# Designing a minibinder for a DUF465 protein

The target is a DUF465 domain-containing protein from Rhodobacterales.

Target sequence: MTDLNHELAVEFPDQVEKMEALKASDESFAKLFDAYHEINAKVIAAETLEHPTDHFHEEDLKKQRANLKDEIYKRLAG

Starting binder: MSEEEKRKLAEEILKFYEKRMEEMKAEGASPEAIYNAKFVHTFLSYALELNIDRLSSRKAKKIMKAIDEYFETGDREKFFESMKKIINQ

Predicted starting complex, target first:
């Protein structure tokens, strides 16, 4: 089963317009946004295909996703 | 099938996807559609990397068909389900 609940629009539903504005106007935020989506796509691929790979790698990807979400949250708050 | 042949199949699949993505951009796809296509591209690239040993010519043809369907419908969830089914055959 694919878990797509980690999309930024789902995580921050009341801030979609601000995210789009920051992405368009702030290159560092656009890079954070893109990095988050790249990491999330990898997590979803690993989960969707139920690959019996090194679970430390998958957990590391999830930690990176969480760290990027926190940075995005900080940028949305400021 | 040799490891080299499997890697070449994976490259062929990714080039097929990338050509479709360039076509959608040329046709004026929305920024949202382009971002979703980039998301699916990363999913596909990583899925092939993780499952390179299970790739075959038959699976490659099915994956390319699923790619065409994704670009026709925009339905990335269906693409993810198709990839799961194809890889696990």
């Amino acid at each position: 089963m694919t878990d797509l609940n980690h999309e930024l629009a789902v995580e921050f539903p009341d801030q979609v317009e601000k995210m789009e504005a920051l992405k368009a106007s702030d290159e560092s935020f656009a890079k954070l946004f893109d990095a988050y989506h790249e990491i999330n796509a990898k997590v979803i691929a690993a989960e969707t295909l139920e690959h019996p790979t090194d679970h430390f790698h998958e957990e590391d990807l999830k930690k990176q996703r969480a760290n990027l979400k926190d940075e995005i949250y900080k940028r949305l708050a400021g | 099938m040799s490891e080299e042949e499997k890697r070449k199949l994976a490259e062929e699949i990714l080039k097929f996807y990338e050509k479709r993505m360039e076509e959608m951009k040329a046709e004026g796809a929305s920024p949202e559609a382009i971002y979703n296509a980039k998301f699916v591209h990363t999913f596909l690239s990583y899925a092939l990397e993780l499952n390179i040993d299970r790739l075959s010519s038959r699976k490659a043809k099915k994956i390319m068909k699923a790619i065409d369907e994704y670009f026709e419908t925009g339905d990335r969830e269906k693409f993810f389900e198709s990839m799961k089914k194809i890889i696990n055959q």

All structures and effects described here come from computation, not from experiment.

## Around the target's Leu49

Round 1 mutates the starting binder, which serves as the template, or best design so far. What do Asn51 to Tyr and Glu77 to Trp do? They are predicted to leave the stability of the complex about unchanged, so the template stays. On helix 2, Asn51 only grazed the target's Leu49 and His51, whereas tyrosine packs against both and hydrogen-bonds to the Leu49 backbone. On helix 4, residue 77 trades the target's Leu4 for Met1. The binder's Lys84 and Ile87 lose their packing, which may offset the gains.

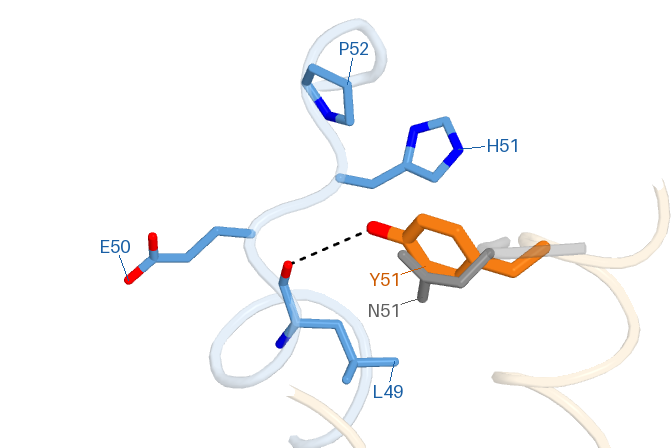
Asn51 to Tyr beside the target's Leu49, Glu50, His51 and Pro52, with the old side chain gray, the new one orange and target residues blue. Dashes in these pictures mark polar contacts in a single prediction; some don't hold up in repeat predictions, and the text doesn't count them.

## The middle of helix 2

In round 2, how does the binder fare with Phe43 to Asp and Ile87 to Met? The pair is predicted to destabilize the complex greatly, and no reliable pose emerges. Phe43 lay against the target's Ile44, Ala45 and Thr48, and Ile87 against its Leu49. A charged aspartate probably suits that largely nonpolar patch poorly, though methionine may contribute too.

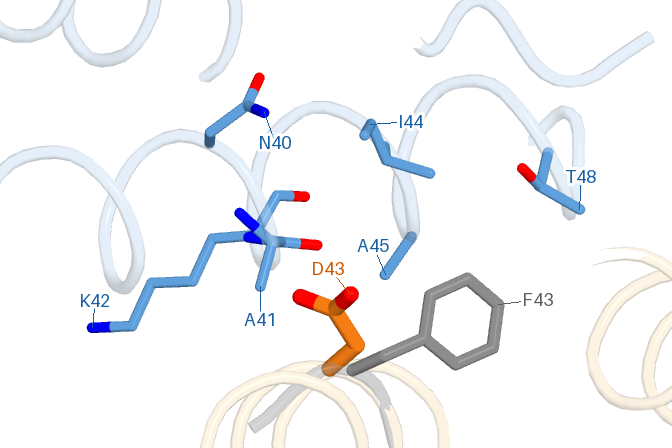
Phe43 to Asp, overlaid on the template's pose, near the target's Ile44, Ala45 and Thr48.

What happens in round 3, with Phe39 to Gln and Phe43 to Glu? Strong destabilization is predicted, again without a dependable pose. Phe39 covered the target's His37, Asn40, Ala41 and Ile44, next to the patch under Phe43. Making both residues polar plausibly removes too much hydrophobic surface.

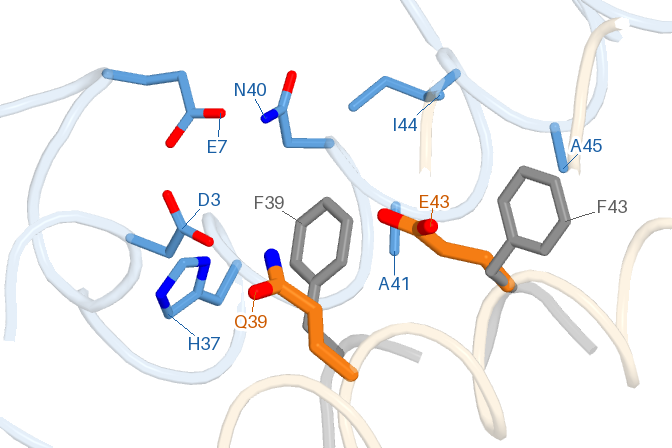
Phe39 to Gln and Phe43 to Glu near the target's His37, Ala41, Ile44 and Ala45.

Round 4 tries Phe43 to Leu with Tyr46 to Lys. What follows? These mutations are predicted to destabilize the complex severely, leaving its geometry uncertain. Tyr46 packed against the target's Lys42, Ala45 and Leu61 and hydrogen-bonded to its His57. Lysine would put a positive charge near Lys42, and leucine lacks phenylalanine's flat face, so either could be responsible.

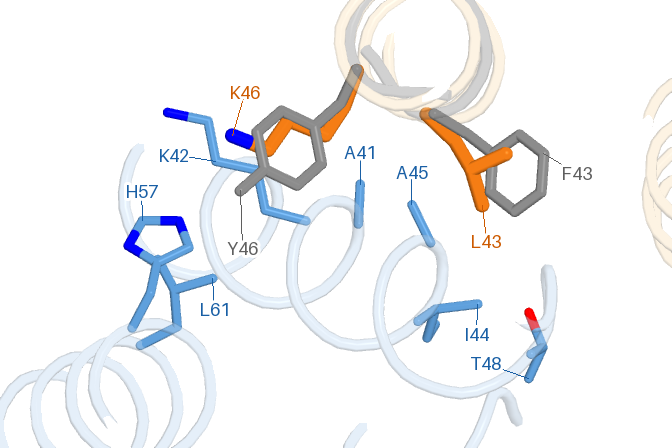
Phe43 to Leu and Tyr46 to Lys among the target's Lys42, Ile44, Ala45, His57 and Leu61.

What of Phe39 to Leu and Phe80 to Leu in round 5? The predicted effect is to destabilize the complex, with no trustworthy pose. Phe80, on helix 4, touched the target's Thr2, Leu4 and Ile44, sharing Ile44 with Phe39. Shrinking both may leave this area underpacked, but their separate effects are unknown.

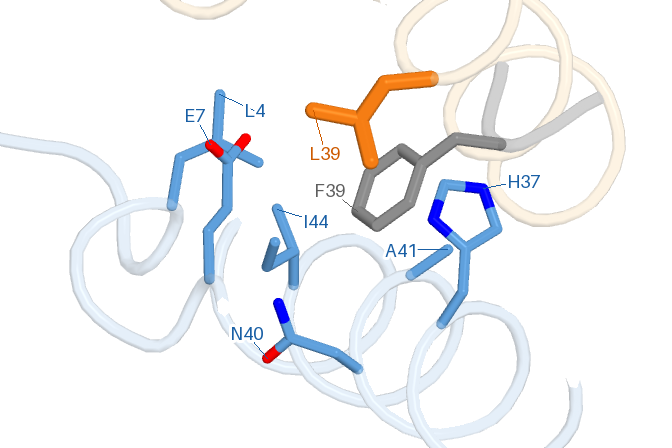
Phe39 to Leu near the target's His37, Asn40, Ala41 and Ile44.

## Helix 2 along the target's helix and loop

Round 6 asks about a single mutation: what does Asn51 to Ala do? It is predicted to stabilize the complex, and this design becomes the template. Alanine only brushes the target's Leu49, much as asparagine did, but the binder's Leu50 now packs against that residue. Alanine favors helices and may help seat its neighbor. Since tyrosine's added contacts brought no net gain in round 1, direct contact here seems to matter little.

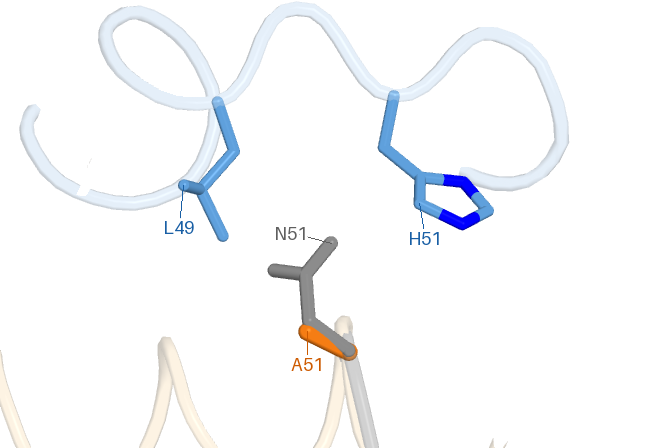
Asn51 to Ala beside the target's Leu49 and His51.

How do Phe43 to Pro and Arg76 to Ala fare in round 7? Together they are predicted to destabilize the complex. Proline touches the target's Ala41 and Ile44 but gives up Ala45 and Thr48, and the binder's Tyr46 loses its packing on Ala45 and Leu61. Removing Arg76 also breaks a salt bridge to the target's Glu7. Helix distortion by proline and the lost charge pair could both contribute.

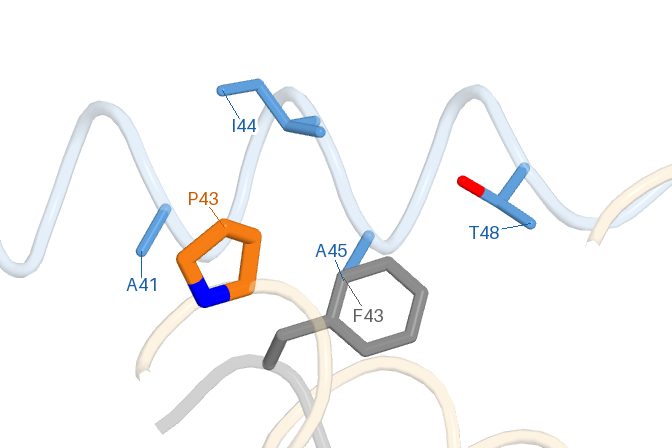
Phe43 to Pro facing the target's Ala41, Ile44, Ala45 and Thr48.

What comes of Thr42 to Trp and Ala47 to Leu in round 8? Stabilization is predicted, and both mutations enter the template. Threonine met the target's Glu38 and Ala41, while tryptophan spreads across Asp34, His37 and Glu38. Leucine packs against the target's Ala45 and Thr48, where alanine made little contact.

Elsewhere, the binder's Lys38 gains a salt bridge to the target's Asp34, Arg54 reaches its Leu49, and Asn88 hydrogen-bonds to its Thr48 backbone, although Leu50 and Ile87 lose their packing on Leu49. The larger side chains probably fill unused space, but neither can take the credit alone.

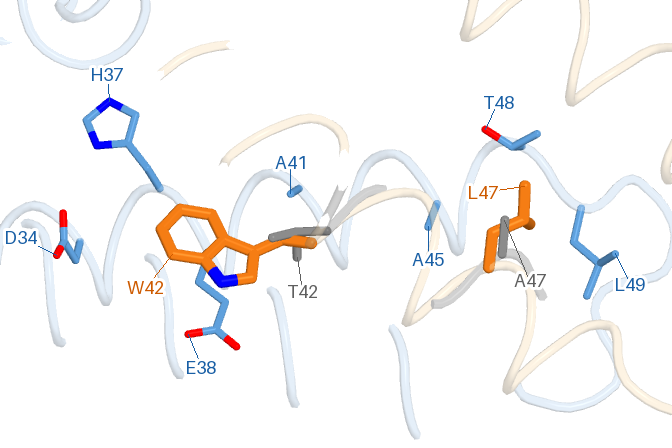
Thr42 to Trp and Ala47 to Leu along the target's Asp34, His37, Glu38, Ala45 and Thr48.

In round 9, what is the effect of Tyr46 to Leu? This mutation alone is predicted to destabilize the complex sharply, and the binder finds no convincing pose. Leucine remains hydrophobic, but cannot hydrogen-bond to the target's His57 and has less reach toward Leu61. Together with round 4, this suggests that the position needs tyrosine's ring, its hydroxyl or both.

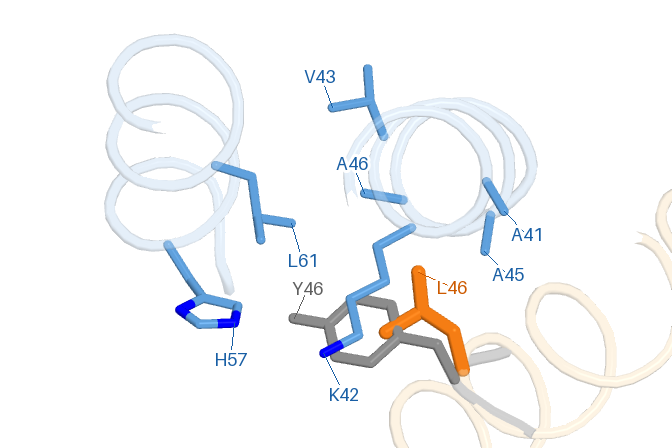
Tyr46 to Leu, overlaid on the template's pose, near the target's Lys42, Ala45, His57 and Leu61.

Round 10 pairs Leu47 to Glu with Asn88 to Arg. How does the complex respond? It is predicted to be heavily destabilized, with no clear pose. Glutamate brings charge to where Leu47 packed on the target's Ala45 and Thr48. Asn88 hydrogen-bonded to the target's backbone at Thr48 and Glu50, a close fit that the longer arginine may be unable to reproduce.

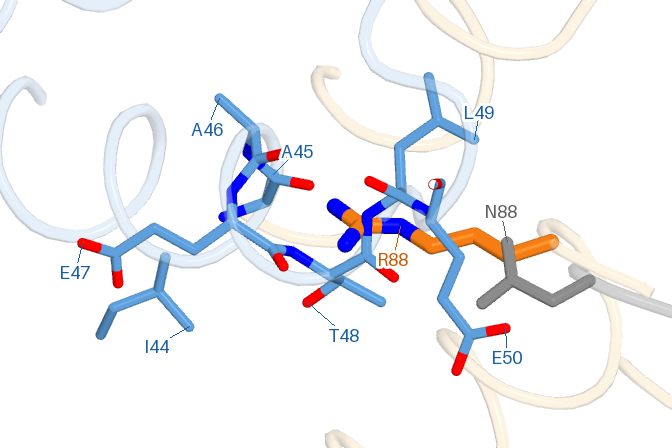
Asn88 to Arg, overlaid on the template's pose, beside the target's Thr48, Leu49 and Glu50.

## The two ends of helix 2

What does Asn36 to Leu do in round 11? A large destabilization is predicted, and the pose becomes unreliable. Asn36 made only glancing contact with the target's Thr2, so its contacts do not explain the result.

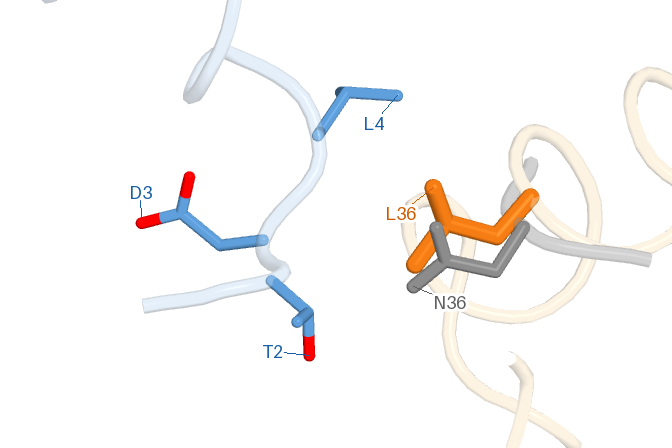
Asn36 to Leu, overlaid on the template's pose, near the target's Thr2, Asp3 and Leu4.

And Asp53 to Glu with Arg54 to Lys, in round 12? Although both preserve charge, they are predicted to destabilize the complex greatly, yielding no credible pose. Asp53 had no consistent contact with the target, and Arg54 rested on its Leu49. So little contact hardly accounts for so large an effect.

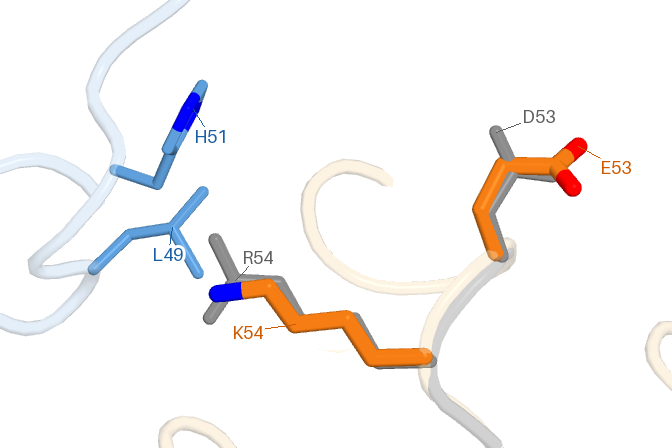
Asp53 to Glu and Arg54 to Lys, overlaid on the template's pose, near the target's Leu49 and His51.

## Facing the target's central helix and N-terminus

Round 13 turns to Phe43 to Met. What is the result? The mutation is predicted to destabilize the complex strongly. Methionine packs on the target's Ala41 and Ile44 but leaves Ala45 and Thr48, and the binder shifts. Its Tyr35 and Phe39 now meet the target's Glu7, while its Tyr35 and Lys38 lose their bonds to Asp34. Because even a hydrophobic replacement fares poorly, phenylalanine's rigid shape probably helps position the helix.

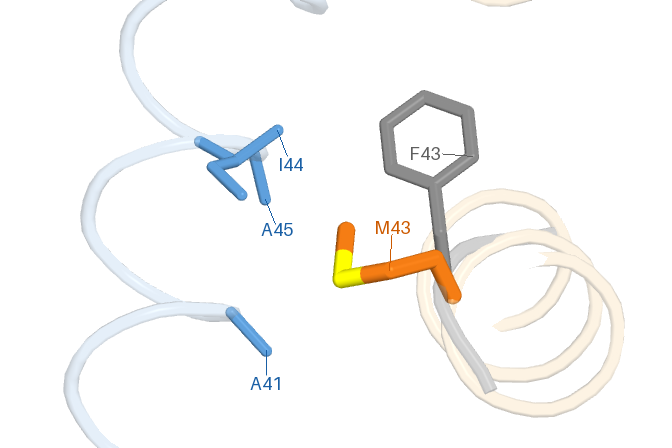
Phe43 to Met, with the old binder overlaid on the new pose, against the target's Ala41, Ile44 and Ala45.

In round 14, where do Glu32 to Arg and Lys38 to Ser lead? They are predicted to destabilize the complex. Glu32 scarcely touched the target's Asp3, and arginine finds no lasting partner. Serine cannot keep Lys38's salt bridge to the target's Asp34, and the binder's Trp42 also loses contact with that residue. These losses are the likelier cause, though the mutations are not tested separately.

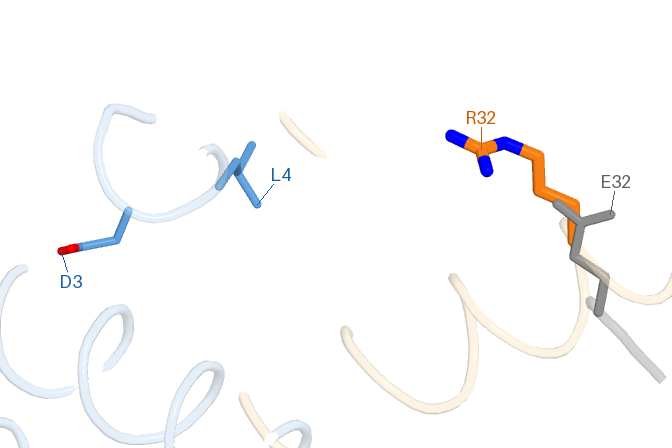
Glu32 to Arg near the target's Asp3 and Leu4.

How do Arg76 to Ile and Ile87 to Ala play out in round 15? The prediction is severe destabilization, without a settled pose. Ile87 only skimmed the target's Leu49, but Arg76 formed the salt bridge to its Glu7. As in round 7, losing that bridge may matter, although shrinking residue 87 could also disturb the binder's own packing.

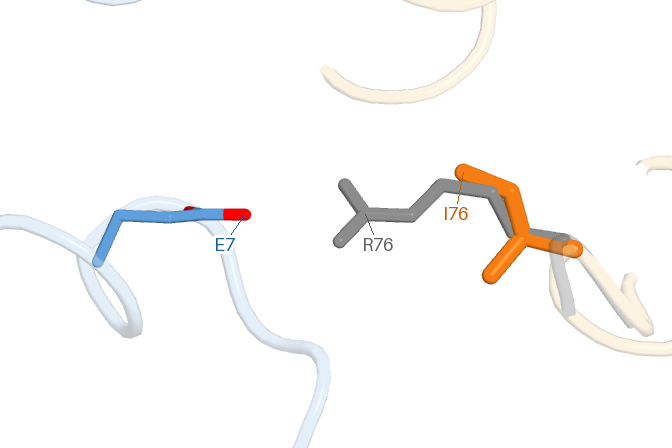
Arg76 to Ile, overlaid on the template's pose, opposite the target's Glu7.

What about Tyr35 to Glu in round 16? It is predicted to destabilize the complex greatly. Tyrosine packed against the target's Phe33 and His37 and hydrogen-bonded to its Asp34. Glutamate gains a salt bridge to the target's Lys23 but sits close to the negatively charged Asp34, whose bridge to the binder's Lys38 disappears. Repulsion and lost ring packing apparently outweigh the new charge pair.

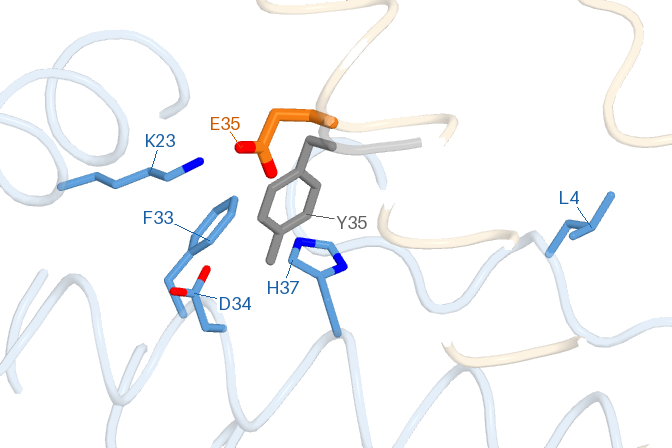
Tyr35 to Glu among the target's Lys23, Phe33, Asp34 and His37.

Round 17 combines Phe39 to Thr and Arg54 to Lys. What happens? The pair is predicted to stabilize the complex and is carried into the template. Threonine gives up phenylalanine's broad packing and only grazes the target's Glu7 and Ala41, while lysine lightly touches its Leu49 and His51. Meanwhile, the binder's Leu47 and Leu50 both gain packing on Leu49.

The helix may settle more snugly, but the contacts do not identify the responsible mutation. Lys54 also appeared in round 12, and position 39 was changed in rounds 3 and 5, always with other partners and in other templates. Those setbacks therefore do not show that either original residue is essential.

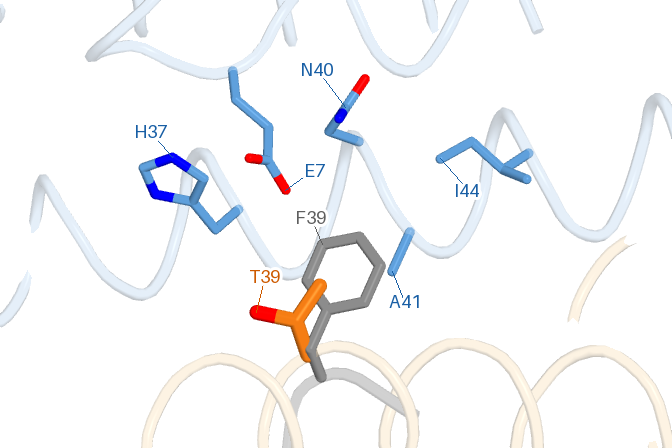
Phe39 to Thr near the target's Glu7, His37, Ala41 and Ile44.

## What the target wants

The best design comes from round 17 and is predicted to form a far more stable complex than the starting binder. It carries Phe39 to Thr, Thr42 to Trp, Ala47 to Leu, Asn51 to Ala and Arg54 to Lys.

Final binder: MSEEEKRKLAEEILKFYEKRMEEMKAEGASPEAIYNAKTVHWFLSYLLELAIDKLSSRKAKKIMKAIDEYFETGDREKFFESMKKIINQ

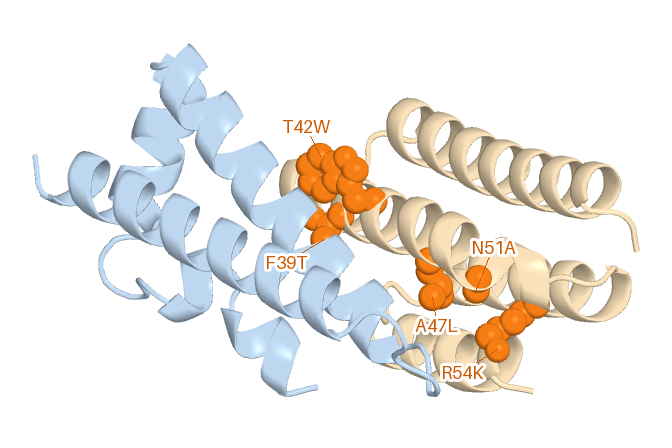
The final complex, with the target pale blue, the binder pale orange and side chains that differ from the start as orange spheres.

The predictions favor aromatic residues along helix 2. Single mutations give the clearest evidence for Tyr35 at the target's Phe33, Asp34 and His37, for Phe43 on its Ile44 and Ala45, and for Tyr46 reaching its His57 and Leu61. They also support a small alanine at binder position 51 and, for unclear reasons, asparagine over leucine at 36.

Paired mutations and modelled contacts favor a broad Trp42 over the target's Asp34, His37 and Glu38, and nonpolar Leu47 and Leu50 around its Leu49. The binder's Lys38 and Arg76 supply positive charges for the target's Asp34 and Glu7. On helix 4, Phe80 covers the target's Leu4, and Asn88 hydrogen-bonds to its backbone at Thr48 and Glu50. Position 39 can be small, at least alongside Trp42 and Lys54.

The predictions argue against acidic residues near the target's Asp34 or its Ile44 to Thr48 patch, against removing the two salt bridges, and against replacing the rings at binder positions 43 and 46, even with other hydrophobic side chains.